Reading swaps at a helix-and-loop site on a bacterial replication protein

The target is a bacterial replication protein, and the chain used here may be only one domain of it. No binding was measured for anything below; the structures and the effect of every swap are computed predictions.

Target sequence: MAKKLPPAKDWKSREIKDWNSHTFFAYLCDAHRQRRGIDYFSAKGIKIDVSMIKRMYDEFGKEETKMFIDECLKQYRGSAQFKVATFWFMSTYMKAQVMPDVQLAMQRQKQIAVEQDDMDDIEF

The binder is an antibody Fv. Its heavy chain is HC and its light chain LC, and each is numbered straight along its own sequence, so the numbers differ from standard antibody schemes.

Starting design: VH: QVQLVQSGAEVKKPGSSVKVSCKASGYTFTDYIMNWVRQAPGQGLEWMGWIVVGEGFKYYNPKFKGRVTITADKSTSTAYMELSSLRSEDTAVYYCAREDGELGLDYWGQGTTVTVSS VL: DIVMTQSPDSLAVSLGERATINCRSSQSFDDDYELDFFEWYQQKPGQPPKLLIYKASTRASGVPDRFSGSGSGTDFTLTISSLQAEDVAVYYCFHRPGALFTFGGGTKVEIK

Modelled complex:
Amino acid sequence: MAKKLPPAKDWKSREIKDWNSHTFFAYLCDAHRQRRGIDYFSAKGIKIDVSMIKRMYDEFGKEETKMFIDECLKQYRGSAQFKVATFWFMSTYMKAQVMPDVQLAMQRQKQIAVEQDDMDDIEF
Amino acid sequence: QVQLVQSGAEVKKPGSSVKVSCKASGYTFTDYIMNWVRQAPGQGLEWMGWIVVGEGFKYYNPKFKGRVTITADKSTSTAYMELSSLRSEDTAVYYCAREDGELGLDYWGQGTTVTVSS
Amino acid sequence: DIVMTQSPDSLAVSLGERATINCRSSQSFDDDYELDFFEWYQQKPGQPPKLLIYKASTRASGVPDRFSGSGSGTDFTLTISSLQAEDVAVYYCFHRPGALFTFGGGTKVEIK
Repeated sequence: MAKKLPPAKDWKSREIKDWNSHTFFAYLCDAHRQRRGIDYFSAKGIKIDVSMIKRMYDEFGKEETKMFIDECLKQYRGSAQFKVATFWFMSTYMKAQVMPDVQLAMQRQKQIAVEQDDMDDIEF
Repeated sequence: QVQLVQSGAEVKKPGSSVKVSCKASGYTFTDYIMNWVRQAPGQGLEWMGWIVVGEGFKYYNPKFKGRVTITADKSTSTAYMELSSLRSEDTAVYYCAREDGELGLDYWGQGTTVTVSS
Repeated sequence: DIVMTQSPDSLAVSLGERATINCRSSQSFDDDYELDFFEWYQQKPGQPPKLLIYKASTRASGVPDRFSGSGSGTDFTLTISSLQAEDVAVYYCFHRPGALFTFGGGTKVEIK
């Protein structure tokens, strides 16, 4: 019997491997509110946001996409007229600078995990 | 009224650099993206890169392999494009173009002719 | 990288006749949002380019209704329903949804 997943928008209750585009969107809204202090508003509509998010995690991976969102929100300064860090802006204008760093960080995390497994196998 | 006014024509020798300016007026400079596009004589449009003026994010067409530097001076509302290691193939008209995220390249400068000859 | 291929390279059309310009992308744009980043630009002789159509089919401000854009997937079309003398120009398609923006090669429209 397949395990029933929590609701797609309940990102806290899902493992990253089970996040879909709506899970990521809910995460983005919550993370934006937490970091920016204002509600997220989609620049081009929610349908476009979820499609762009899905394209990104299909291309780069779900962990990379979450780290990308986190890093973009960290770097985004905003302006009086562009207070919201929309996923459209992140994907169009920030990806080229941010995603390579995310990929390098993920590569290091995977290498560290391999080294820890090797260390755990060492007889003391 | 939105206006983009570019610097005047330049004649350059191969191997040198050129820096073209684009002064913006009639809008909040830091709220938009500035693009640079060139056009060799009798040829099509070639996109060179953009800068998000307010945030400082940039991207360059890989074709130029690090020869392009795009900058903006917020205090003078002026964008710049510098092309180094000039070749005769870089002879072109260079345009700045404002990008509205919704509309695309909605306002263009008048163009700056750069001629590279020995 | 995305390649935008326009056809024909040039065309001559009699005044008042229909002109059709095609643009094909090397990648499919299967999502509706991809249309939001597809544009047509008009460049009249001796002038900078001018935004003509955005979102694949929406006319920019001041653009006559004889201009229309359509298409999806890999194939896009600009149509001038009744060519006027002032429509003599080179027309470029343009795609900008990612970091790398790409123009088509251009289509020169002339009076026959």

The site combines helices with the loops beside them. One helical stretch offers target F89, Y93, M94 and Q97, another offers K47, M52 and R55, and the loops supply K44 and the run from Y76 to F82. Greasy and aromatic surface therefore sits among several positive charges. In the starting model, HC I33, W50, V52 and F57 cover the F89 to Q97 stretch, HC E55 grips R77, and acids in HC CDR-H3 and LC CDR-L1 face K44, K47 and R55. Each mutant below is compared with the parent, meaning the best design so far.

1. What happens when an acid facing a lysine loses its charge, with HC E to Q at position 102 (CDR-H3) and LC P to Y at position 97 (CDR-L3)? The modelled interface deteriorates, and the parent stays as it was. In the parent, HC E102 forms a salt bridge with target K44, while LC P97 has no steady contact. The mutant's predicted pose is too uncertain to read new contacts from. Q is similar in size to E but neutral, so the lost charge pairing probably contributes, though the bulky Y97 arrives at the same time and its share is unknown.

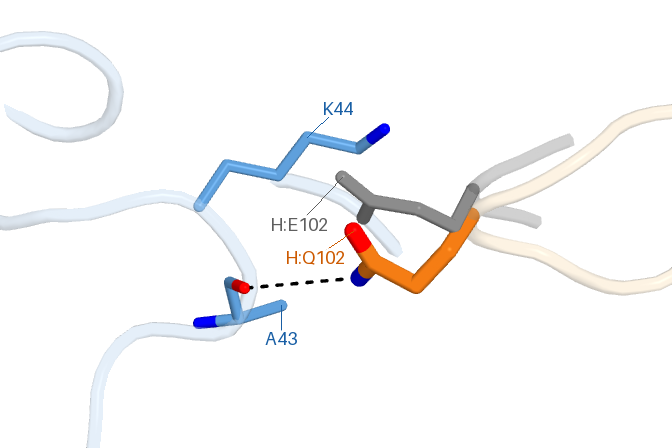
HC E102Q beside target A43 and K44, with the old side chain in gray, the new one in orange and the target's residues in blue. The close-ups each come from a single predicted structure, whose polar contacts are dashed; a bond that most other predictions lack is treated as absent in the text.

2. Can CDR-H2 take three swaps at once, HC G to K at position 54, E to D at position 55 and F to Y at position 57? The modelled interface deteriorates, and none of the three is kept. In the parent, the backbone of G54 hydrogen-bonds to target R77, the E55 side chain bonds to the backbone of R77 and G78, and F57 lies against F89, M94 and Q97. The mutant gives no dependable picture of what replaces these contacts. One plausible cost is K54, which brings a positive charge towards the positive R77, but the three effects cannot be separated.

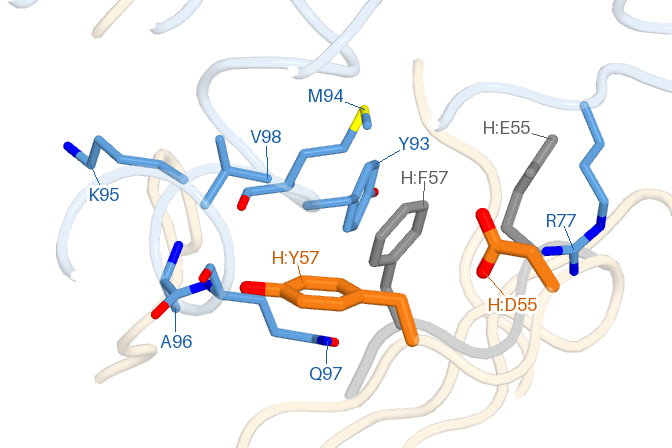
HC F57Y and E55D, laid onto the earlier design's pose, with target R77, Y93, M94, K95, A96, Q97 and V98.

3. How does the site respond when aromatic side chains are exchanged, with HC F to L at position 57 (CDR-H2), LC F to W at position 37 (CDR-L1) and LC F to A at position 101 (CDR-L3)? Again the modelled interface deteriorates, so the parent is unchanged. HC F57 covers F89, M94 and Q97 in the parent, LC F37 rests on W88, and LC F101 only grazes Y93. The mutant's pose is not reliable enough to show which of these survive. Less aromatic surface at 57 and 101 may be part of the reason, but the larger W37 is also present.

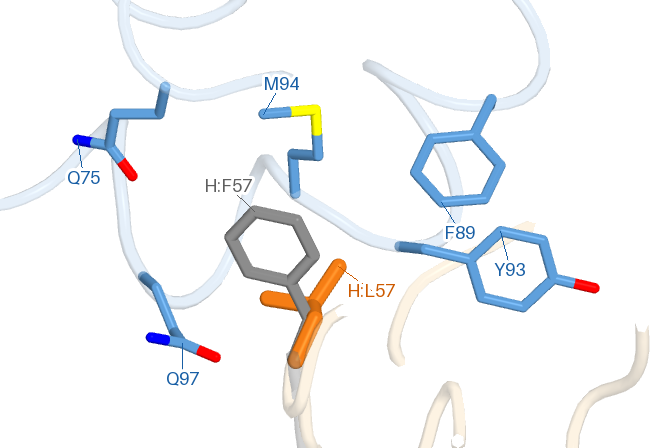
HC F57L, laid onto the earlier design's pose, with target Q75, F89, Y93, M94 and Q97.

4. What do longer side chains bring, with HC G to R at position 101 (CDR-H3), LC D to E at position 36 (CDR-L1) and LC G to S at position 98 (CDR-L3)? The modelled interface improves by a large margin, and all three swaps pass into the new parent. HC G101 has only marginal contact before the change; R101 lies along target F82, W88 and F89. LC D36 sits near K44 without a firm contact, whereas E36 forms a salt bridge with it. LC S98 touches T92 as lightly as G98 did. The extra reach of R101 and E36 is a reasonable explanation, but the credit belongs to the set.

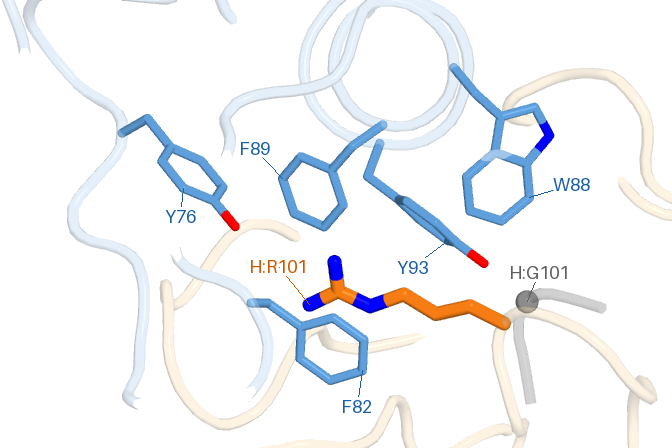
HC G101R with target Y76, F82, W88, F89 and Y93.

5. Does HC E55 need its negative charge? One mutant reverses it, E to R at position 55 (CDR-H2), alongside HC D to E at position 31 (CDR-H1) and HC W to Y at position 50 (CDR-H2). The modelled interface deteriorates sharply, and the parent carries on without these swaps. There, E55 packs against Y76, R77 and F89 and bonds to the backbone of R77 and G78; D31 bonds to S79, and W50 packs on Y93. No trustworthy pose emerges for the mutant. Putting a positive R beside the positive R77 is a likely source of trouble, although the other two swaps may add to it.

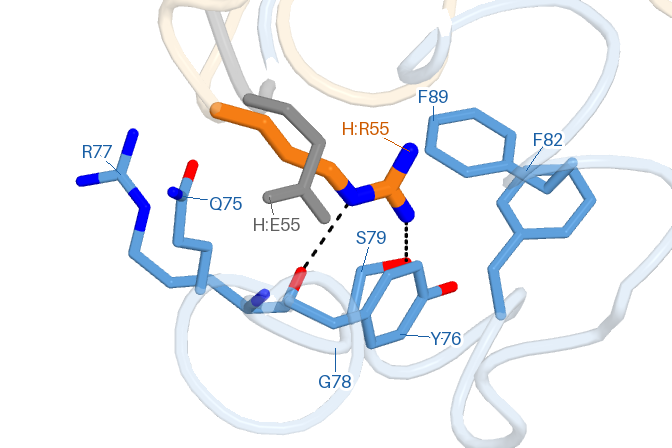
HC E55R with target Q75, Y76, R77, G78, S79, F82 and F89.

6. What if position 55 is greasy instead, with HC E to V there and HC D to N at position 31? The modelled interface deteriorates badly, and the parent keeps E55 and D31. Those two residues supply the bonds to the R77 and G78 backbone and to S79, and the mutant's pose is too unsure to show any substitute. V is shorter than E, uncharged and unable to hydrogen-bond through its side chain, which probably matters at this polar turn. D31N also removes a charge, so the loss cannot be pinned on one position.

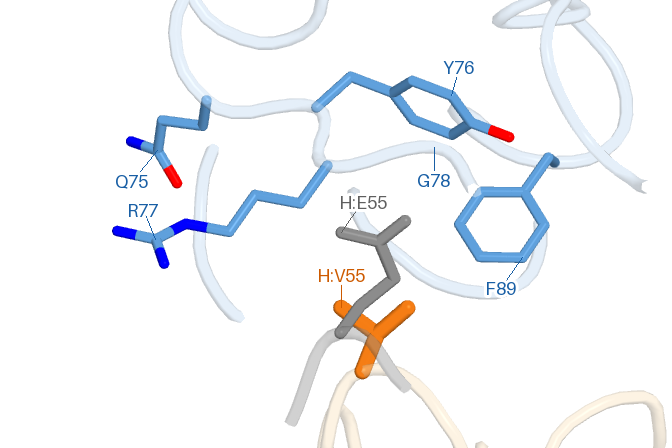
HC E55V with target Q75, Y76, R77, G78 and F89.

7. Can two aromatics in CDR-L1 be replaced, with LC Y to R at position 33 and LC F to I at position 37? The modelled interface improves, and both swaps join the parent. Y33 packs on target M52; R33 does the same and also reaches W88, though it sits close to the like-charged R55. I37 stays against W88, as F37 did, while HC R101 lets go of W88. These contacts are mixed and do not clearly explain the gain.

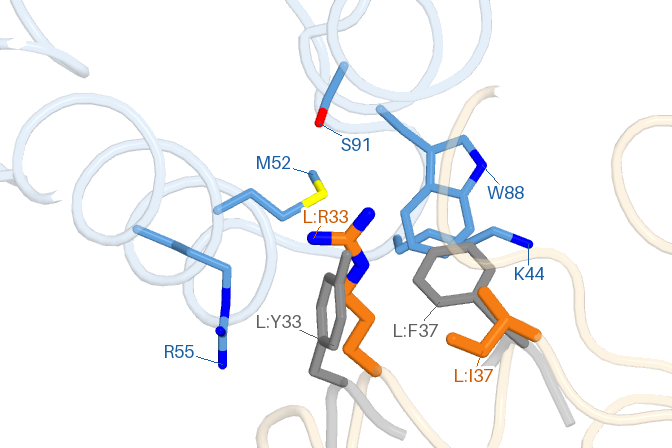
LC Y33R and F37I with target K44, M52, R55, W88 and S91.

8. What follows from reversing the charge opposite K44, with LC E to R at position 36 and LC F to G at position 29 (both CDR-L1), plus HC G to A at position 56 (CDR-H2)? The modelled interface deteriorates, and the parent is retained. E36 has a salt bridge with K44 and packs on W88; R36 has only faint contact with K44 and I48. F29 rests on R55, and G29 has almost nothing to offer there. HC A56 brushes Q97 just as G56 did. A positive R facing a positive K is a likely part of the cost, together with the lost F29 side chain.

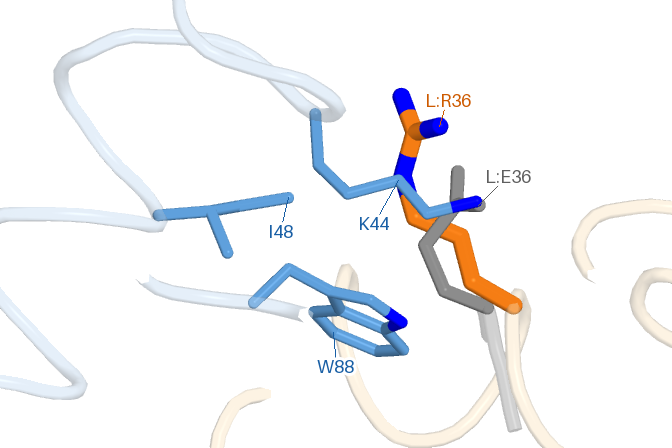
LC E36R with target K44, I48 and W88.

9. How much depends on greasy side chains in the heavy chain? This mutant has HC I to N at position 33 (CDR-H1), HC F to G at position 57 (CDR-H2) and LC A to S at position 99 (CDR-L3). The modelled interface deteriorates severely, and nothing is carried forward. In the parent, I33 packs on Y93, F57 packs on M94 and Q97, and LC A99 shares a backbone-to-backbone hydrogen bond with T92. The mutant cannot be placed with confidence. Swapping I for polar N and removing the F57 side chain both strip away greasy contact, which probably accounts for much of the damage.

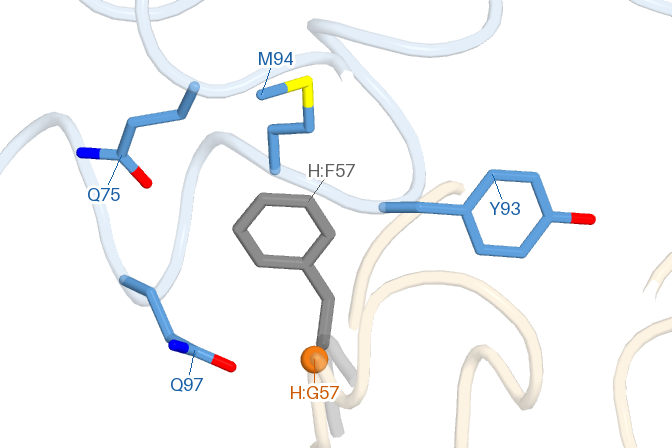
HC F57G, laid onto the earlier design's pose, with target Q75, Y93, M94 and Q97.

10. Is there room for a longer acid in CDR-H1, with HC D to E at position 31 and HC L to I at position 103 (CDR-H3)? The modelled interface improves, and both swaps enter the parent. D31 bonds to S79 and packs on F82. E31 keeps the S79 bond, gives up F82, and gains packing on Q81 and a bond to its backbone. Position 103 has no steady target contact before or after. The extra length of E probably allows the added Q81 contact, though no mutant tests it without L103I.

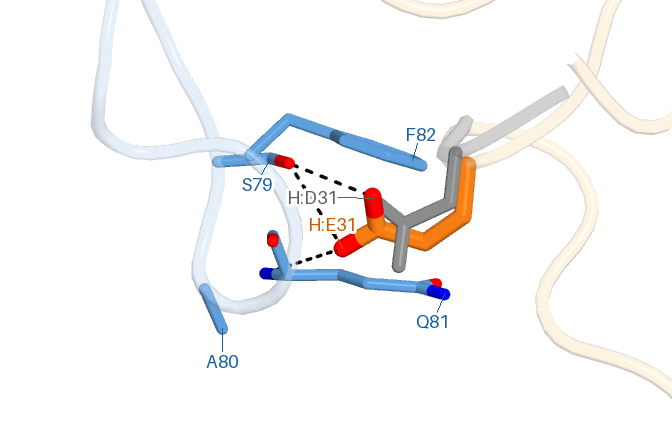
HC D31E with target S79, A80, Q81 and F82.

11. Do small changes at two contact positions matter, with HC I to V at position 33 and LC R back to Y at position 33? The modelled interface stays about level, so the parent keeps I and R. HC V33 still packs on Y93, as expected from another greasy side chain. LC Y33 holds M52 and adds W88, while bonds elsewhere disappear: HC E31 to the Q81 backbone and LC D30 to S51. Gains and losses may roughly cancel.

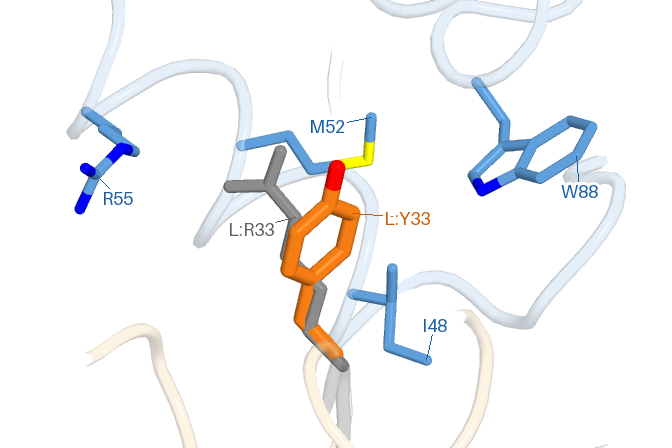
LC R33Y with target I48, M52, R55 and W88.

12. Will leucine serve in the heavy chain, with HC I to L at position 33 and F to L at position 57, joined by LC I to V at position 37? The modelled interface deteriorates, and the parent is kept. L33 still packs on Y93, and V37 picks up W88. L57, however, holds F89 and Q97 but loses M94. The smaller, non-aromatic L is a plausible weak point, since the other two positions keep or gain contact.

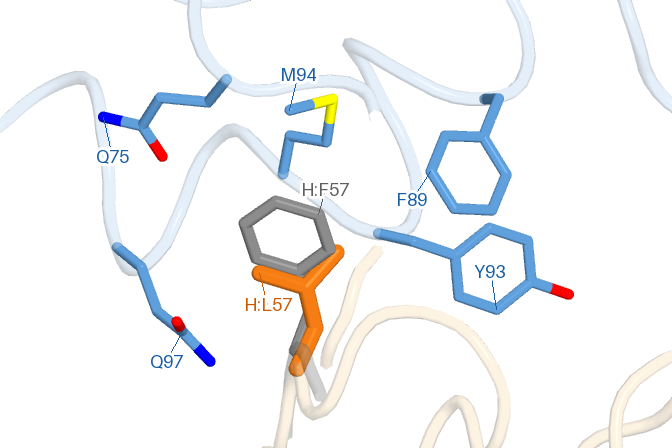
HC F57L with target Q75, F89, Y93, M94 and Q97.

13. What if F57L is paired with a small polar residue, HC I to S at position 33? The modelled interface deteriorates heavily, and neither swap is adopted. The parent's I33 on Y93, and F57 on F89, M94 and Q97, give way to a pose too doubtful to interpret. The drop is larger than with L33 and L57 together, which suggests that polar S33 adds its own cost, although that earlier mutant also carried LC I37V.

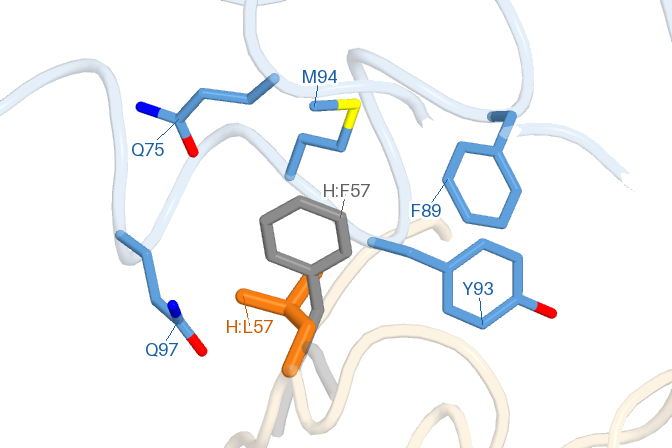
HC F57L, laid onto the earlier design's pose, with target Q75, F89, Y93, M94 and Q97.

14. Can lysine stand in for the acid facing K44, with LC E to K at position 36 and LC S to T at position 28 (both CDR-L1)? The modelled interface deteriorates, and the parent stands. K36 still lies against K44, but the salt bridge is gone and two positive charges now meet, a likely penalty. LC position 28 has little contact either way. HC E31 also loses its contacts with Q81, which the swaps do not obviously explain.

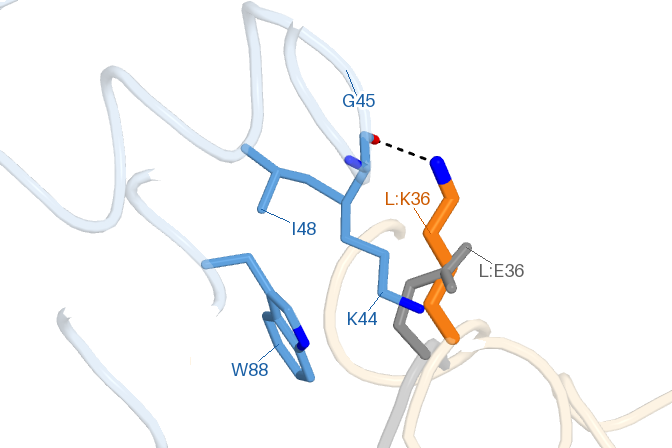
LC E36K with target K44, G45, I48 and W88.

The best design overall is therefore the parent set by the tenth mutant. It differs from the start by HC D31E, G101R and L103I, and by LC Y33R, D36E, F37I and G98S, and its interface is predicted to be far better.

Final design: VH: QVQLVQSGAEVKKPGSSVKVSCKASGYTFTEYIMNWVRQAPGQGLEWMGWIVVGEGFKYYNPKFKGRVTITADKSTSTAYMELSSLRSEDTAVYYCAREDREIGLDYWGQGTTVTVSS VL: DIVMTQSPDSLAVSLGERATINCRSSQSFDDDRELEIFEWYQQKPGQPPKLLIYKASTRASGVPDRFSGSGSGTDFTLTISSLQAEDVAVYYCFHRPSALFTFGGGTKVEIK

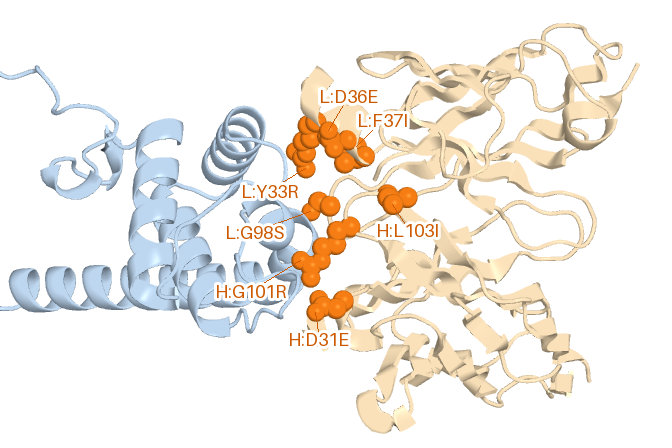
The whole final complex, with the target in pale blue, the binder in pale orange and the side chains that differ from the start as orange spheres.

What does this target want from a binder? The predictions favor a greasy heavy-chain center: I or V at HC 33 against Y93, and F at HC 57 over F89, M94 and Q97. Polar N or S at 33 appears only in mutants that fare far worse, and Y, L and G at 57 appear only in losing ones, always with other swaps. Around that center they favor acids facing positive charge or open backbone: E at HC 55 by R77 and G78, where D, R and V all accompany losses; E at HC 102 and LC 36 by K44; and E at HC 31 by S79 and Q81. That last preference is less certain, because D31E also sits in one poor mutant. A long R at HC 101, lying along F82 and F89, belongs to the largest gain. LC 33 seems tolerant, with R and Y about equal in the later background. The main things to avoid are a positive side chain opposite K44 or R77, and polar or shrunken side chains where Y93 and M94 need cover.